Side-chain changes in a minibinder against an esterase

The target is an esterase from Betaproteobacteria.

Target sequence: MPDQLACNAAADRLIYLHGFRSSPASFKASLMRSCFTEAAMADRFCCPQLPMSPKASLALIDALYKPTARDVFVGSSLGGLYAHWLAERYGSRCVLLNPAIYPARKLATYIGPVKAYHDDKDLQWTENDVQELISIESVAITDPDRYLLVAATGDELIDWRDMTARYANTQQIIVEGSDHALSCFAQYLHQVLAFAGFHEALPT

Starting binder sequence: HLTEAELNLLALIKYGAEYVPDLSKEEVLQMFFEGSLGEMAKFFAKMAKDNGLAPFERWFILDTLEGSYPQFQEILAKR

The two are predicted to dock like this:
Amino acid sequence: MPDQLACNAAADRLIYLHGFRSSPASFKASLMRSCFTEAAMADRFCCPQLPMSPKASLALIDALYKPTARDVFVGSSLGGLYAHWLAERYGSRCVLLNPAIYPARKLATYIGPVKAYHDDKDLQWTENDVQELISIESVAITDPDRYLLVAATGDELIDWRDMTARYANTQQIIVEGSDHALSCFAQYLHQVLAFAGFHEALPT
Amino acid sequence: HLTEAELNLLALIKYGAEYVPDLSKEEVLQMFFEGSLGEMAKFFAKMAKDNGLAPFERWFILDTLEGSYPQFQEILAKR
């Protein structure tokens, strides 16, 4: 187990992709950010606020960071799909935390407009957003060795077996229990950071 | 002038009280004060399932919770 995690080369930046309606204040992102800050590596942890649009989210990452194969993507839920897509585009490694699996059909079915809880604006998940997901969700896996899946069997929203089936040939951490938020994330933080090539950010 | 995190917390408290019979907003607030992210995630997941909320709405609720949870702890500590 340690040898698998220790085989990955150091990376330049970790780019975190938060889930749908999550934010840079994400529980999991905050734990990782704390590790990078404690290690005096804060400038190598990137977690921008993603817009509602899938394509705008992917374009934002390109515009902000111009990623290379030396960057690593870590993504949660819908951000997991984005991390997968970006990893394939740039030849990068990625870590997928309870990733969304073919989410377009599930996210096409909702009742009425969805308001932002905090700004009173009428935000909508639109038909165009669903079409954008359709255009990216079948992205290939060209090199399974670049992938780490972290899947909770207790994920109440996304069936963990769909995750393991989609990523069948990748390295996997199957967490017994837990939940969609992966609230146990602190217990797996060292394995994630080691796979991502950030041994220096490991908590003490 | 409420912060984004304060609005998210109020919205989740409202959802909990609206969809769970005999549970007041004050009781949901107390659950946030006493509980962990994992306990609150399970609470909202069960609430959403028991009330037949659409997958999109369940996704929205659970990711909002994860996305603001550290800030909720800061808000509650100031009480």

All structures and effects on binding here are predictions, not measurements, and may be mistaken.

Problem. In the starting binder, A41 in helix 3 touches target D179, and F60 in helix 4 lies against target F20, R21, V114 and Y117. What do A41T and F60A do together?

Solution. The variant is expected to be a stronger binder and becomes the parent, the design that further changes build on. T41 still touches target D179, with which binder K42 gains a salt bridge, while A60 keeps only target Y117. The ring may have been crowding the site, but neither change is tested alone.

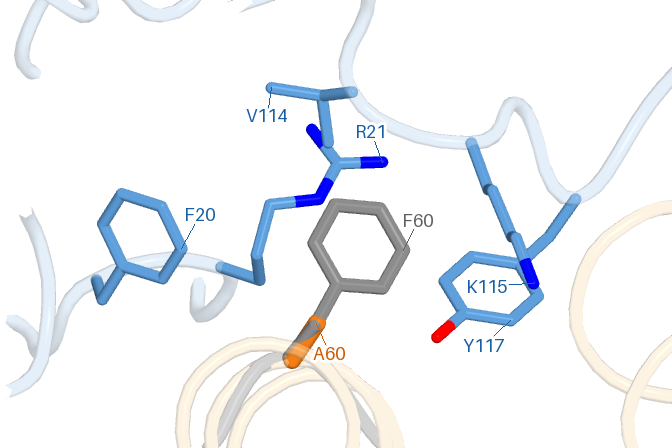
F60A with target F20, R21, V114 and Y117, showing the old side chain in gray, the new in orange and the target residues in blue. Here and below, any dashes link polar atoms that lie close in one sampled model; the text follows the consensus of the predictions, so the two can differ.

Problem. Binder L62 touches target L157 and H180, and binder D63 hydrogen-bonds to target H180 and the F20 backbone. Binder E66 hydrogen-bonds to target S22 and S26 and forms a salt bridge with K28. What follows from L62Y, D63L and E66D?

Solution. A large loss is predicted, and the parent stays. The variant has no reliable placement on the target. Leucine cannot make the side-chain hydrogen bonds of D63, aspartate may fall short at 66, and tyrosine adds bulk, so any of them could be responsible.

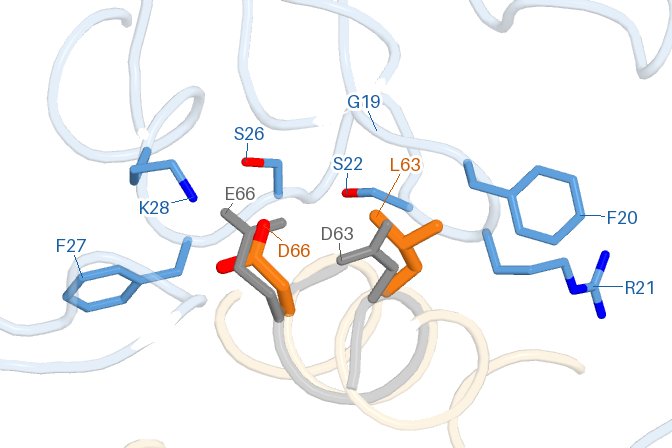
E66D and D63L, overlaid on the parent's pose, near target F20, R21, S22, S26 and K28.

Problem. L62F puts a ring beside target L157 and H180, while D63N turns the acid bonded to target H180 into an amide. How does this pair fare?

Solution. It is predicted to destabilize the complex greatly and is dropped. No dependable structure emerges. Asparagine is about the size of aspartate, suggesting that charge matters at 63, though the ring at 62 could also be the cause.

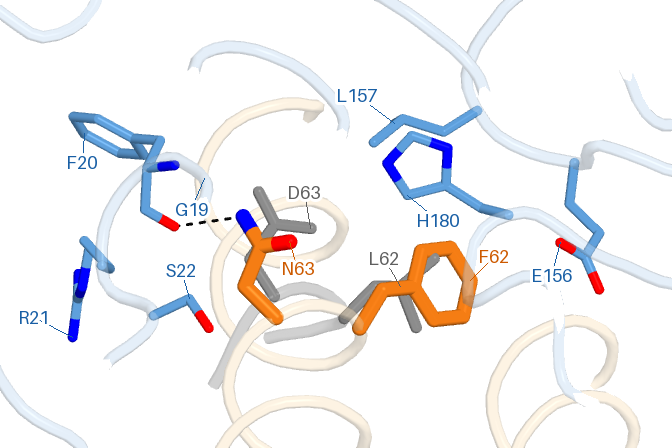
D63N and L62F among target F20, R21, L157 and H180.

Problem. Binder R58, in helix 4, only grazes target L157. What is the effect of R58F?

Solution. This variant is expected to be a much weaker binder and is set aside. Its position is uncertain, and the slight original contact does not explain the loss. A flexible, positive side chain may suit the area near target E156 better than a ring.

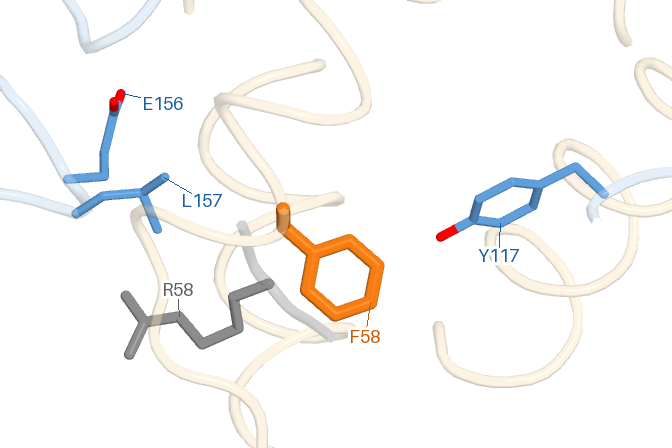
R58F, overlaid on the parent's pose, with target Y117, E156 and L157.

Problem. Binder L37, in helix 3, rests against target F27, A181 and S183. What does L37E do?

Solution. The predicted loss is large, so leucine stays. The complex cannot be modelled with confidence, probably because a carboxylate pays to shed water against this mostly nonpolar patch and finds no opposite charge there.

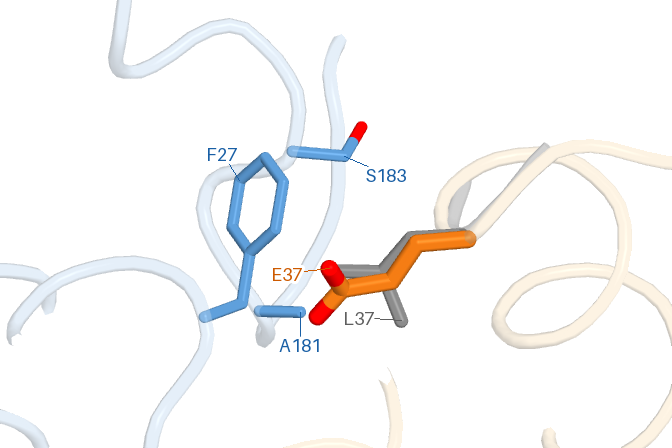
L37E, overlaid on the parent's pose, facing target F27, A181 and S183.

Problem. Binder D63 touches target R21 as well as bonding to H180 and the F20 backbone. What happens when D63E lengthens it by one carbon?

Solution. The change is predicted to stabilize the complex and enters the parent. E63 lies against target G19, F20 and R21 and hydrogen-bonds to S77 and H180, giving up the backbone bond. The longer reach to S77 is a likely benefit. Elsewhere, binder A54 and W59 gain target Y110 and L78 respectively, while binder A11 and Y15 leave target Y117.

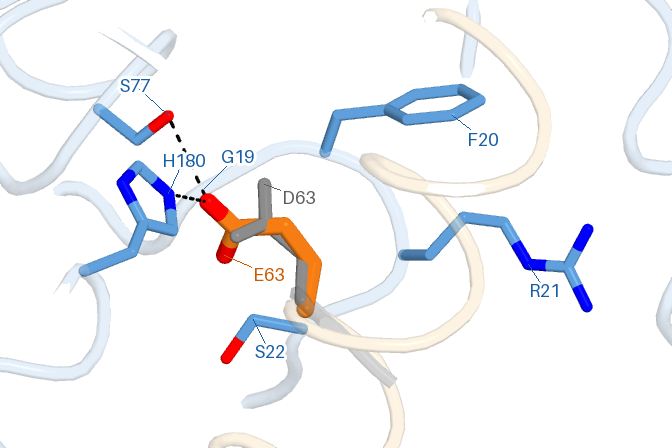
D63E with target G19, F20, R21, S77 and H180.

Problem. Binder T41 touches target D179. Binder W59 sits among target F20, L78, L107 and L157 and hydrogen-bonds to S77. How do T41R and W59Y compare?

Solution. A much weaker binder is expected, and neither change is kept. No trustworthy contacts can be assigned. Tyrosine's rigid ring and hydroxyl may fit this greasy pocket poorly, or arginine may be too large at 41 despite the nearby acid.

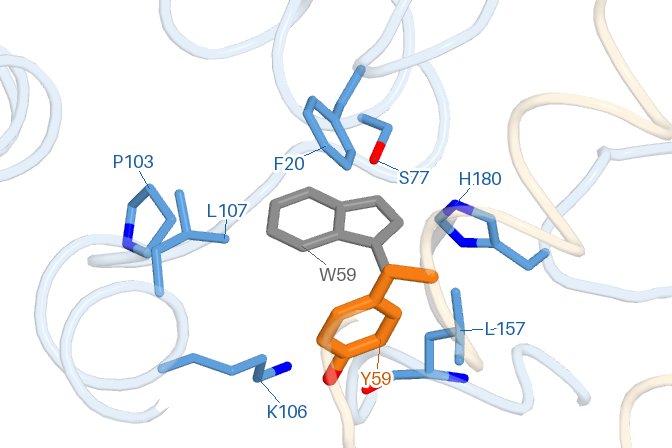
W59Y, overlaid on the parent's pose, among target F20, S77, L107 and L157.

Problem. Binder E63 hydrogen-bonds to target S77 and H180. What comes of placing a small hydroxyl there with E63S?

Solution. It is predicted to destabilize the complex severely, so glutamate remains. The binding arrangement is unresolved. Serine lacks the charge and is probably too short to reach those partners.

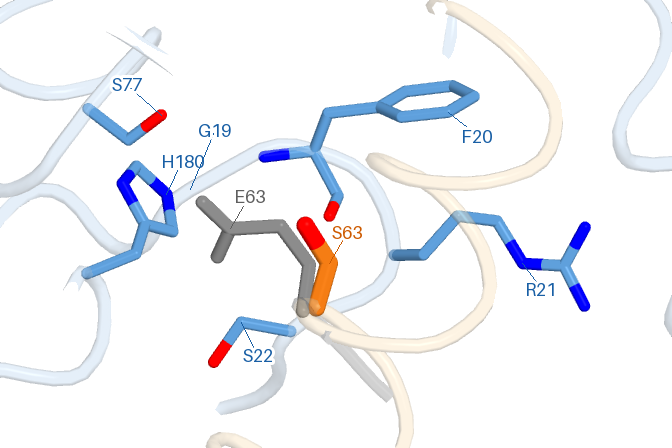
E63S, overlaid on the parent's pose, near target F20, S77 and H180.

Problem. E63Q swaps the same acid, facing target S77 and H180, for an amide of equal length. What is the result?

Solution. Again the predicted loss is large and the parent stands. The variant finds no convincing placement. Since glutamine preserves the reach, the carboxylate itself appears to matter, through its charge or its ability to accept hydrogen bonds on both oxygens.

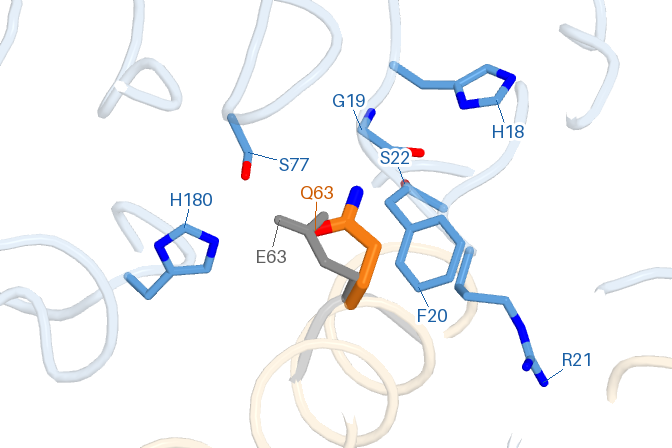
E63Q with target G19, F20, S22, S77 and H180.

Problem. Binder L7 brushes target H118, binder A60 lightly meets target F20, R21, V114 and Y117, and binder Q71 touches target A25. What do L7M, A60E and Q71M do?

Solution. Predicted binding is about unchanged, and the parent is retained. E60 forms a salt bridge with target R21 and hydrogen bonds to the K115 and A116 backbone. M71 keeps target A25, M7 has no lasting contact, and binder A54 and W59 lose target Y110 and L78. Those losses, or the cost of desolvating E60, may cancel the new bonds.

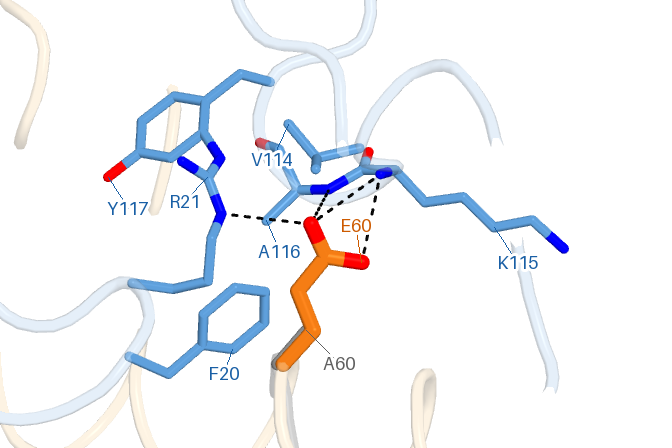
A60E beside target R21, V114, K115 and A116.

Problem. Binder Y15, in helix 1, touches target A116. In helix 4, F56 meets target F20, L107, Y110, V114 and W125, and W59 fills the neighbouring pocket by target S77. What follows from Y15I, F56I and W59M?

Solution. Together they bring a predicted gain and form the new parent. I15 touches target Y117, I56 keeps the same partners except V114, and M59 meets target F20, L78 and L157 without the S77 bond. Binder E4 gains a hydrogen bond to target H118, and binder A11 regains target Y117. Smaller nonpolar side chains may let the helices settle better, though no single change can be credited.

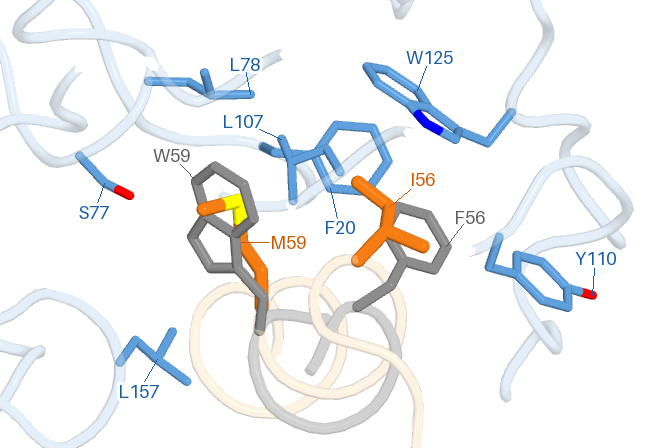
W59M and F56I among target F20, L78, L107, Y110, W125 and L157.

Problem. Binder L37 covers target F27, A181 and S183, and binder P55, at the start of helix 4, touches target K106. How do L37D and P55S fare?

Solution. The pair is predicted to destabilize the complex sharply and is discarded. No reliable structure results. As with L37E, an acid on the nonpolar patch is a likely cause, although losing proline may contribute.

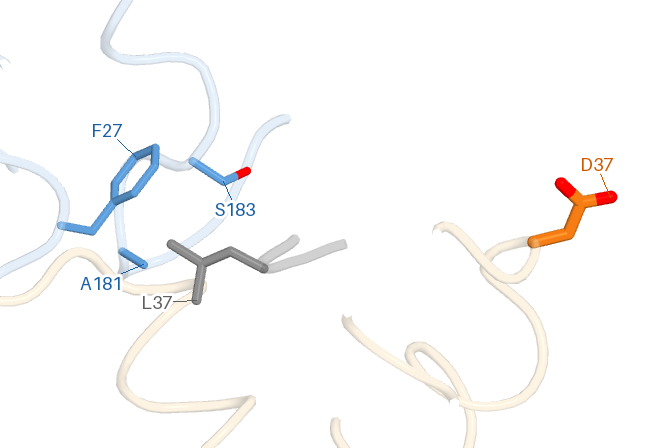
L37D, overlaid on the parent's pose, with target F27, A181 and S183.

Problem. Binder A54 sits in a loop against target Y110. What does A54V do?

Solution. The variant is expected to bind about as well as the parent, which keeps its alanine. Valine also touches target Y110 and finds no new partner, so its extra bulk seems to add little.

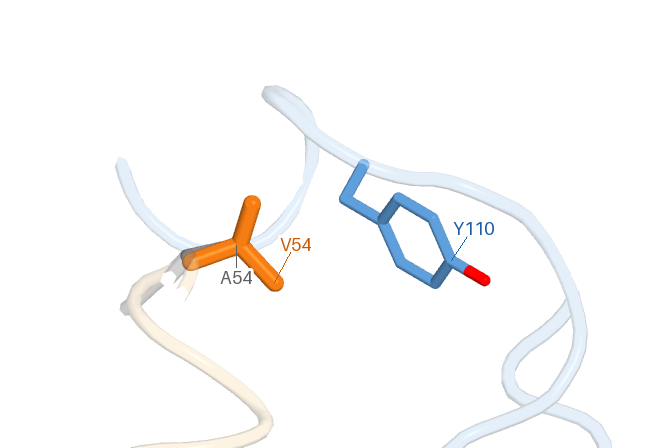
A54V next to target Y110.

Problem. Binder E57, in helix 4, makes only marginal contact with target Y110. What is the effect of E57W?

Solution. A large loss is predicted, and the change is dropped. The placement becomes uncertain, and the parent's contacts offer no explanation. The bulky indole may simply lack room.

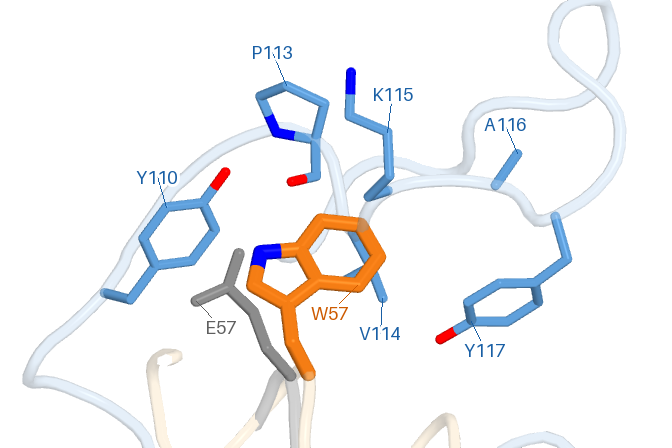
E57W, overlaid on the parent's pose, near target Y110, P113, V114 and Y117.

Problem. Binder A11 and T64 both touch target Y117. Binder E66 bonds to target S22, S26 and K28 and the backbone of F27. What happens with A11R, T64I and E66V?

Solution. The variant is expected to be a far weaker binder and is not kept. Its contacts cannot be read reliably. Valine cannot reproduce the polar side-chain bonds of E66, a plausible cause, though crowding at target Y117 is also possible.

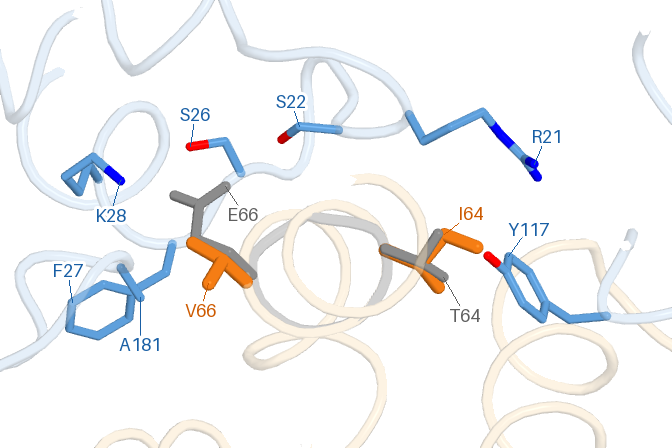
E66V and T64I, overlaid on the parent's pose, with target S22, S26, F27, K28 and Y117.

Problem. The backbone of binder G67, in helix 4, hydrogen-bonds to target S23 and S26. What does adding a side chain with G67L do?

Solution. It is predicted to destabilize the complex greatly, so glycine stays. L67 touches target S22, S23 and A25, but the backbone bonds disappear. Binder M59, A60 and E63 lose target L78, R21 and S22 respectively, although binder N8 and K42 gain contacts. Leucine probably props the helix away from the target loop.

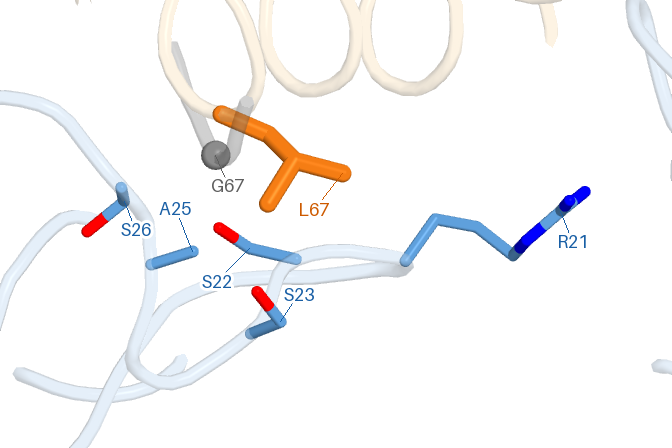
G67L against target S22, S23, A25 and S26.

Problem. Binder P55 touches target K106, binder I56 meets target F20, L107, Y110 and W125, and binder E63 bonds to target S77 and H180. What follows from P55Y, I56Y and E63H?

Solution. The predicted loss is large, and the parent is unchanged. No credible arrangement emerges. Removing the acid at 63 could suffice, judging by E63S and E63Q, so the effect of the tyrosines is unknown.

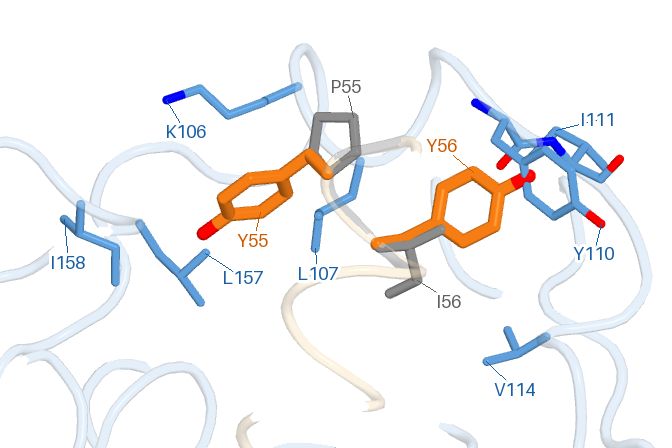
I56Y and P55Y, overlaid on the parent's pose, near target K106, L107, Y110 and L157.

The best design carries Y15I, A41T, F56I, W59M, F60A and D63E, and is expected to be a much stronger binder than the start.

Final binder sequence: HLTEAELNLLALIKIGAEYVPDLSKEEVLQMFFEGSLGEMTKFFAKMAKDNGLAPIERMAILETLEGSYPQFQEILAKR

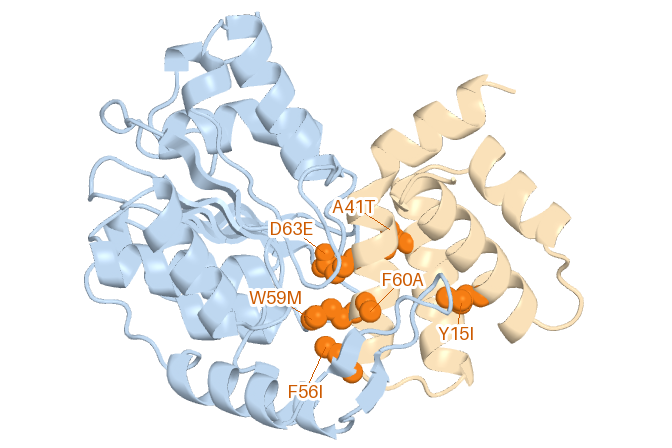
The whole final complex, with the target in pale blue, the binder in pale orange and the side chains that differ from the start as orange spheres.

The predictions favor an interface carried by binder helix 4. The clearest preference is an acid at 63, ideally glutamate, reaching target S77 and H180. Glycine at 67 lets the backbone approach target S23 and S26, and arginine is preferred to phenylalanine at 58, where it finally bonds to the backbone of target E156. Combined changes, which are less conclusive, favor isoleucine at 56, methionine at 59 and alanine at 60 around target F20, leucine at 62 against target L157, and glutamate at 66 for target S22, S26 and K28.

On the flanks, the modelled complex has binder L37 on the target's F27 patch and small or aliphatic helix 1 residues against target Y117. The predictions argue against removing the acid at 63, putting an acid at 37, or placing bulky nonpolar side chains at 57, 58 or 67.